# Side-chain preferences of a minibinder against a bacterial DUF3303 protein

The target is a bacterial DUF3303 domain-containing protein: MGQMYLHRFAYRDGVAKAEIDAAWAEAMRTFAKSGNWGGVERGITHHKTYGTSWGGYVLFEADDPEALARYQAYQLQHYAHAVEITIEPLYDMDSALADAIGSWR

The starting design is a 92-residue minibinder: MKKKEIYTDEEFEELLEDFIDELMEIDDIEDLIDYAKEFAEENFDGELKELALKLIEEFKKQAVNSPVHHAAAGLVMILQKARKEVEKKKNQ

Backbone model:
């Protein structure tokens, strides 16, 4: 019952390995504590994390705009020095079409 | 030192912090996987141990070409997932 989001992170050029390692150590501790990469106690549901050669993607769900804002603020405050961050809403086009077809029939 | 199947939230968080500290000292995927299995064998019991080891073995199949810190993050996610699944089963 929340809104799905795609969180993309890409490693910045010129960031020292030690800074990237420290960011991951902090991120892992955050995830261990809250179950999501934003450290949000309520209103964020983690779905998937994908690693790539340049960074990765996180698929998550936010129950309301305040939960999303906390998630996003945490990412910017703690990791923006090491990664470029974007978060954008996702819409399930296939599910919406299937529902419309089912209603028409 | 004592193996447990059930941890409080505080106990498990502290356990994972120790796990993370050790993972950050490992720079090889196969060594990460071996350490995670050893960690589960030494600290988990019952269904928690069984599921954790199963998930680590499945993760190994896809982790071999990952950057080391991505694999480490994946292992943390796996232990957390194993705990949540065992807790969900016991609350049925």
């Amino acid at each position: 019952m929340g809104q799905m989001y795609l969180h993309r992170f890409a490693y910045r050029d010129g960031v020292a390995k030690a800074e990237i390692d420290a960011a991951w150590a902090e991120a892992m501790r955050t995830f261990a504590k809250s179950g999501n990469w934003g450290g949000v106690e309520r209103g964020i549901t983690h779905h998937k994390t994908y690693g790539t050669s340049w960074g990765g993607y996180v698929l998550f769900e936010a129950d309301d705009p305040e939960a999303l804002a906390r998630y996003q603020a945490y990412q910017l405050q703690h990791y923006a020095h090491a990664v470029e961050i974007t978060i954008e809403p996702l819409y399930d086009m296939d599910s919406a079409l299937a529902d419309a077809i089912g209603s028409w029939r | 030192m004592k193996k447990k199947e059930i941890y409080t939230d505080e106990e498990f968080e502290e356990l994972l912090e120790d796990f993370i500290d050790e993972l950050m000292e490992i720079d090889d995927i196969e060594d990460l996987i071996d350490y995670a299995k050893e960690f589960a064998e030494e600290n988990f019991d019952g269904e928690l141990k069984e599921l954790a080891l199963k998930l680590i073995e499945e993760f190994k199949k896809q982790a071999v070409n990952s950057p080391v810190h991505h694999a480490a993050a994946g292992l943390v996610m796996i232990l957390q997932k194993a705990r949540k699944e065992v807790e969900k089963k016991k609350n049925q």

The site comprises a target helix bearing W24, M28, R29, F31, A32 and K33, with neighbouring strands (Y11, H46, T49, G51) and loops. Binder helix 1 lies against the target helix, while binder helix 4 meets both that helix and the strands.

Structures and outcomes are computed rather than measured, with each mutation judged by a prediction model's score for the interface. Every mutant is made from, and compared with, the best binder so far, called the incumbent.

## Helix 4 and its surroundings

H69N, in binder helix 4, is far superior to the starting design by the score. Histidine hydrogen-bonds to target Y11, whereas asparagine bonds to target D21, and both rest against target W24. The compact amide probably suits this polar spot better than a ring does. This mutant becomes the incumbent.

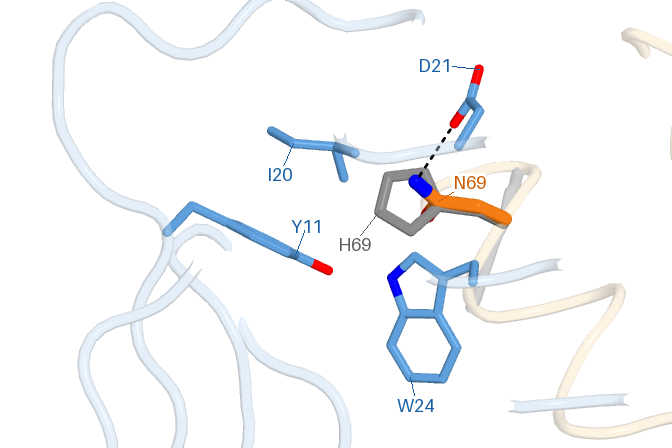
Binder H69N with target Y11, I20, D21 and W24, showing the old side chain in gray, the new in orange and target residues in blue. Each close-up shows one of several predicted models, with close polar atoms joined by dashes; the discussion ignores those that don't recur across predictions.

E87L, near the end of helix 4, leaves the score essentially unchanged. Neither glutamate nor leucine keeps a contact with the target, which may explain the indifference, and E87 stays.

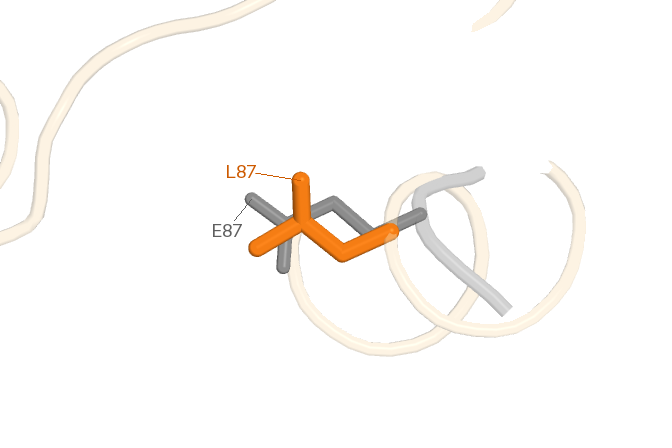
Binder E87L, with no target residue near enough to draw.

## Along the target helix

I20A, in binder helix 1, is far inferior by the score. Isoleucine lies against target M28 and R29, and with alanine the model cannot place the binder reliably. The lost hydrophobic bulk is a likely cause.

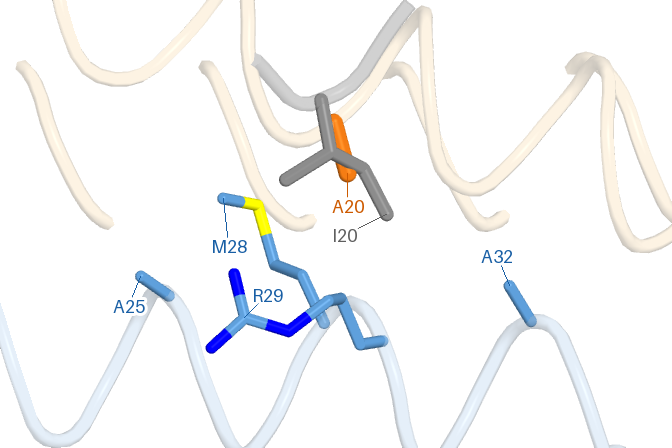
Binder I20A with target A25, M28, R29 and A32.

The neighbouring mutation D21N scores about level with the incumbent and is not kept. A salt bridge to target R29 becomes a hydrogen bond. Meanwhile binder E17 forms its own salt bridge to R29 and binder V76 reaches target A32, possibly compensating.

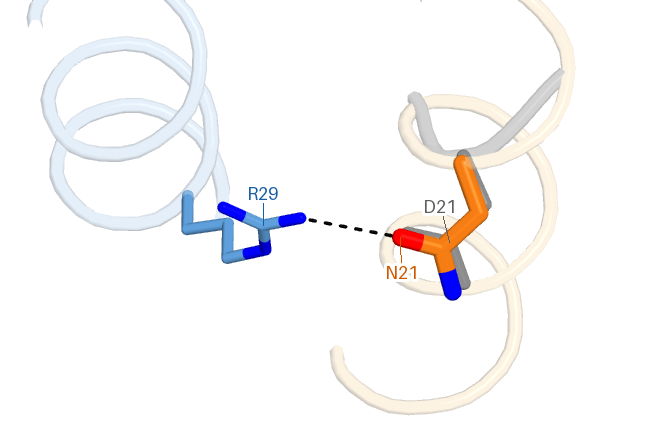
Binder D21N with target R29.

On helix 4, A73L proves far inferior. Alanine sits against target W24 and M28, and the leucine mutant has no dependable predicted arrangement. The surfaces probably approach too closely here to admit a larger side chain.

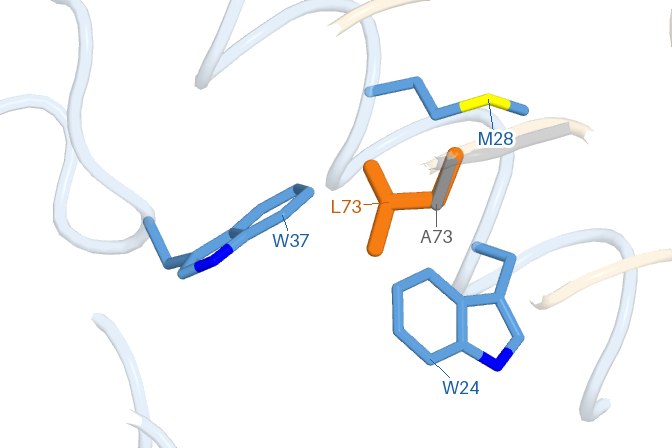
Binder A73L, laid onto the earlier design's pose, with target W24, M28 and W37.

By the score, M24Q in helix 1 is inferior. Methionine spans target D21, A25 and M28, while glutamine retains only A25. A polar amide seems a poor substitute for a flexible, nonpolar chain on this surface, despite their similar length.

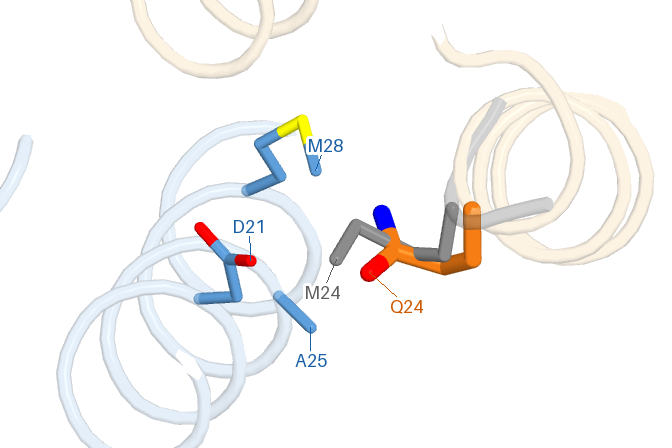
Binder M24Q with target D21, A25 and M28.

I20V is inferior by a wide margin. Valine touches target M28 and R29 just as isoleucine does, so the contacts do not explain the drop. Being one carbon smaller, it may fill the space less completely.

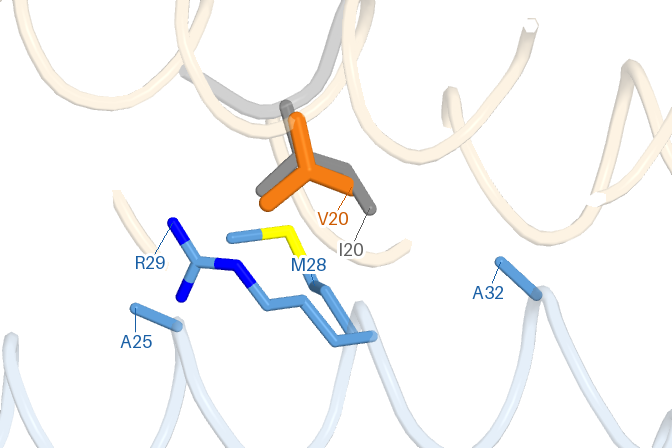
Binder I20V with target A25, M28, R29 and A32.

N69Y gives a mutant far inferior to the incumbent. Tyrosine lies against target Y11, I20 and W24 but gives up the hydrogen bond to target D21. Both rings tried here lack that bond, suggesting that it, or small size, matters more than wider packing.

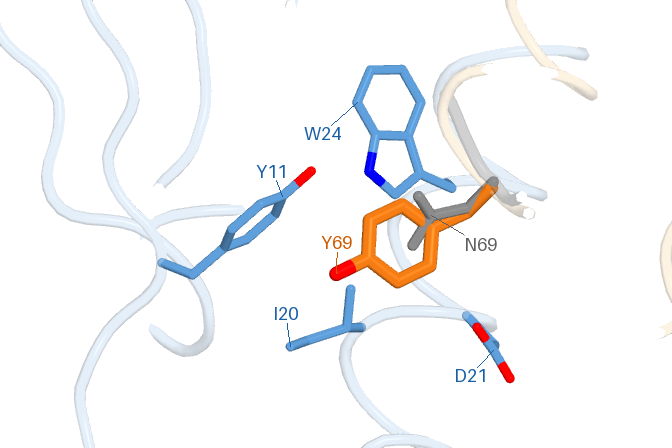
Binder N69Y with target Y11, I20, D21 and W24.

E13V, in helix 1, is superior by the score and is carried forward. Both residues lean on target K33, and binder E17 now gains a salt bridge to that lysine. Valine may suit the hydrocarbon stem of K33 while leaving its charged tip available.

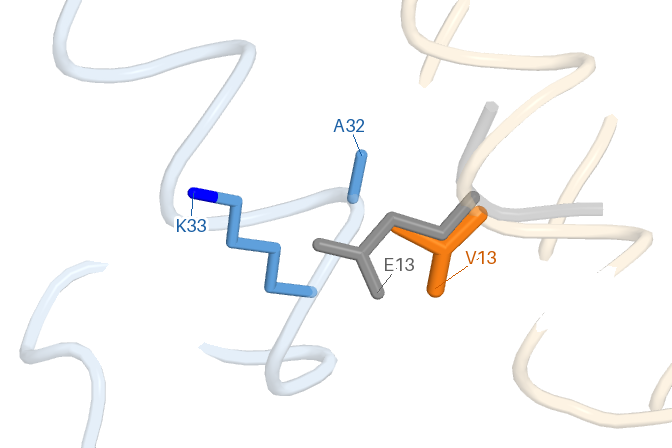
Binder E13V with target A32 and K33.

## Helix 4 and the target strands

The double mutant A71V/K89R, in helix 4, is superior and becomes the incumbent. Neither position holds a consistent target contact before or after. Elsewhere, binder Q80 gains packing against target G35, and binder K81 hydrogen-bonds to the side chain and backbone of target H46. A subtle repositioning of the helix is plausible, but neither mutation can be credited alone.

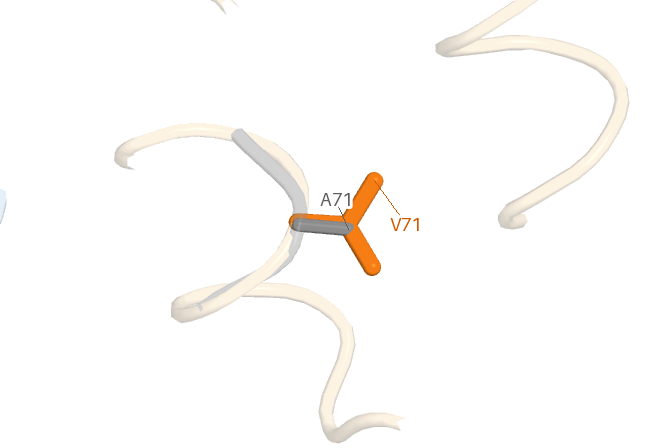
Binder A71V, with no target residue near enough to draw.

With M77F, the score is far inferior. Methionine touches target F31, H46 and T49, and phenylalanine exchanges H46 for W37. Binder V76 also loses target M28, and binder Q80 loses target F31. The rigid ring may displace neighbours that a flexible chain accommodates.

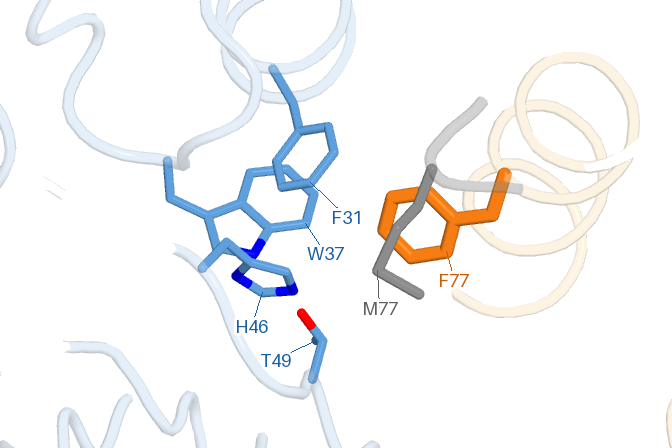
Binder M77F with target F31, W37, H46 and T49.

H70N, earlier in helix 4, is also far inferior. Histidine hydrogen-bonds to target Y11 and rests on target W24 and G51. Asparagine keeps only G51 of these and adds a bond to the target T52 backbone. The binder's Q80 and K81 lose their contacts with G35 and hydrogen bonds to H46 on the target, respectively, hinting at a shift of the helix.

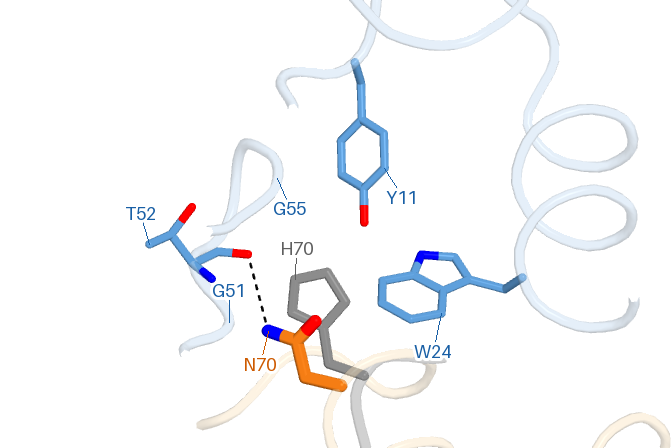
Binder H70N with target Y11, W24, G51, T52 and G55.

## Around target W24, M28 and R29

The A73N mutant is far inferior by the score. Alanine's fit against target W24 and M28 gives way to an uncertain placement of the whole binder. As with leucine, size is the likely problem, perhaps compounded by burying a polar group.

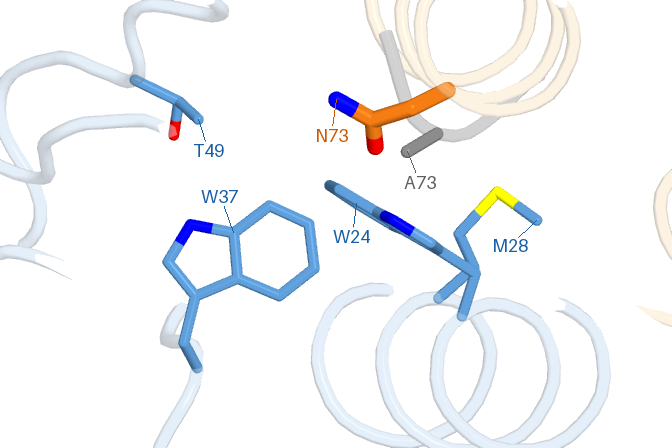
Binder A73N with target W24, M28, W37 and T49.

D21T makes little difference to the score, and the binder keeps its aspartate. Threonine only grazes target R29, but binder E17 again takes over the salt bridge. Binder Q80 trades its backbone hydrogen bonds and its contact with target G35 for packing against target A32. A charge at binder position 21 appears dispensable, at least with E17 nearby.

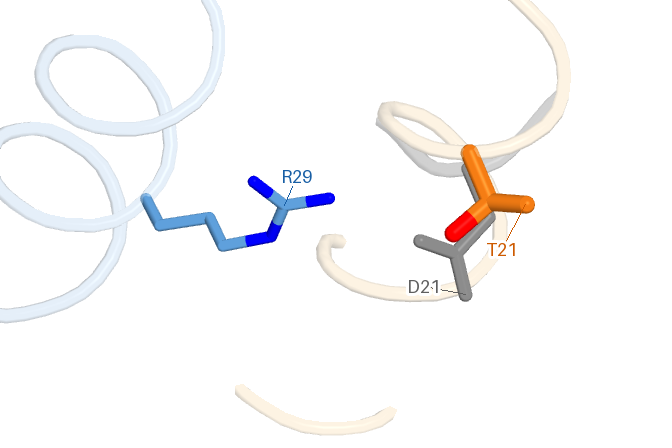
Binder D21T with target R29.

A73L, now made in the incumbent carrying V13, V71 and R89, is again far inferior. Without alanine against target W24 and M28, no reliable complex emerges. The intervening mutations apparently create no extra room.

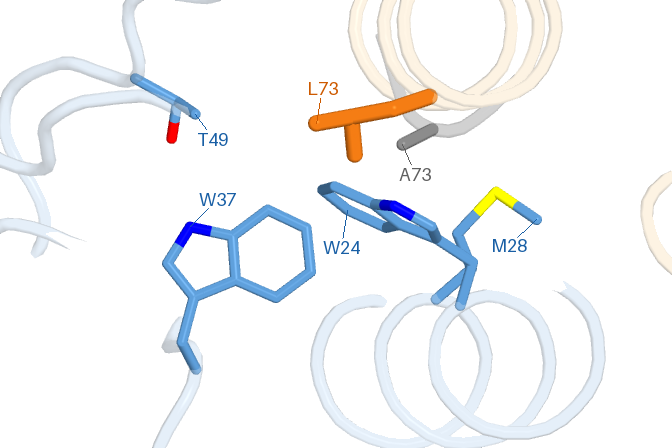
Binder A73L with target W24, M28, W37 and T49.

The charge reversal E17R, in helix 1, is on a par with the incumbent and is not adopted. In the incumbent, glutamate only brushes target R29 and K33. Arginine lies against R29, bringing like charges together, so packing and repulsion may offset each other. Binder Q80 again swaps its backbone hydrogen bonds for packing against target A32.

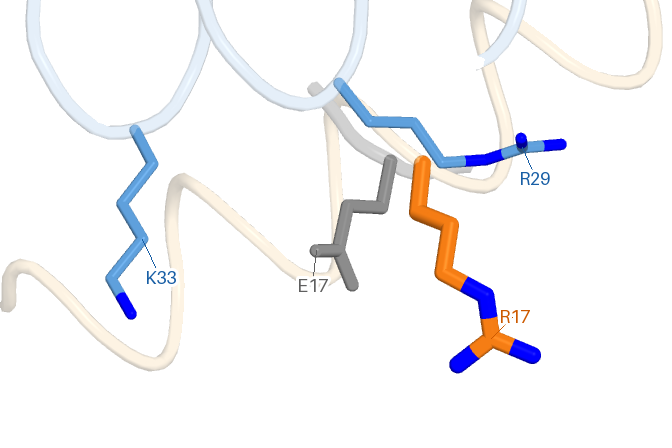
Binder E17R with target R29 and K33.

I20D ranks far inferior by the score. Isoleucine covers target M28 and R29, whereas the aspartate mutant cannot be positioned with confidence. Any attraction to R29 seems unable to replace the nonpolar bulk that alanine and valine also reduce.

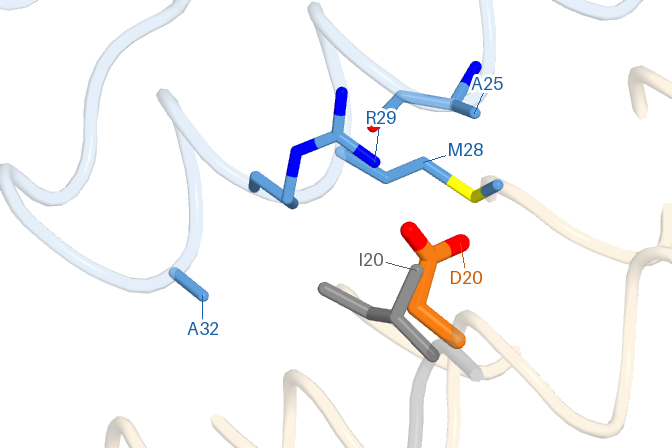
Binder I20D with target A25, M28, R29 and A32.

H70Y is inferior to the incumbent by a large margin. Tyrosine preserves the contacts with target Y11, W24 and G51, and adds packing against target T52 and bonds to the T52 and G55 backbones. These local contacts do not account for the result. As with H70N, however, binder Q80 loses target G35 and binder K81 loses its bonds to target H46, so histidine may seat the helix in a way neither replacement can.

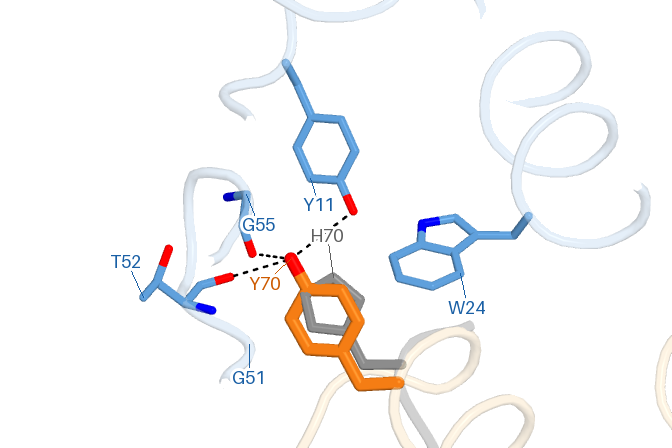
Binder H70Y with target Y11, W24, G51, T52 and G55.

## The whole interface

The best design overall carries E13V/H69N/A71V/K89R, is far superior to the start by the score, and has a confidently predicted interface.

Its sequence is: MKKKEIYTDEEFVELLEDFIDELMEIDDIEDLIDYAKEFAEENFDGELKELALKLIEEFKKQAVNSPVNHVAAGLVMILQKARKEVEKRKNQ

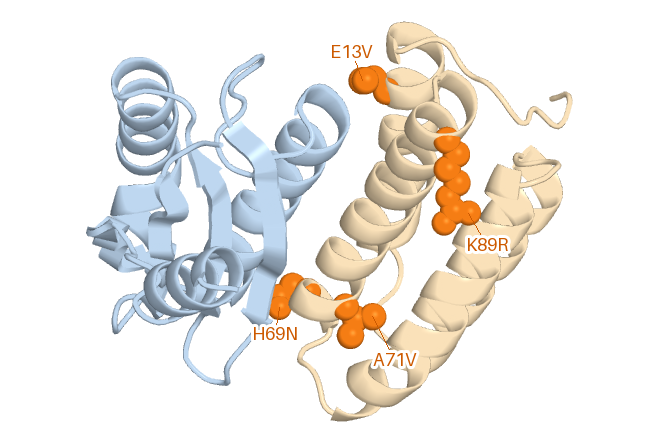
The final complex, with the target in pale blue, the binder in pale orange and side chains that differ from the start as orange spheres.

The predictions favor a closely fitted nonpolar core around target W24 and M28. On binder helix 1, this means isoleucine at 20, where even valine is far inferior, and methionine rather than glutamine at 24. On helix 4, it means a small alanine at 73 and a flexible methionine at 77, which reaches target F31, H46 and T49. Binder L16, A72 and V76 also pack against the target helix, though no mutant tests them.

Beside that core, the predictions favor specific polar partners: binder N69 for target D21, and binder H70 for target Y11. Valine is preferred to glutamate at binder position 13, next to target K33. Binder V71 and R89 are supported only as a pair, accompanied by hydrogen bonds from binder K81 to target H46. Binder positions 17, 21 and 87 tolerate the single mutations tried.

The changes to avoid in the binder, by these predictions, are a smaller side chain at 20, a polar one at 24, a larger one at 73, an aromatic ring at 69 or 77, and replacement of the histidine at 70, even when the new residue adds contacts.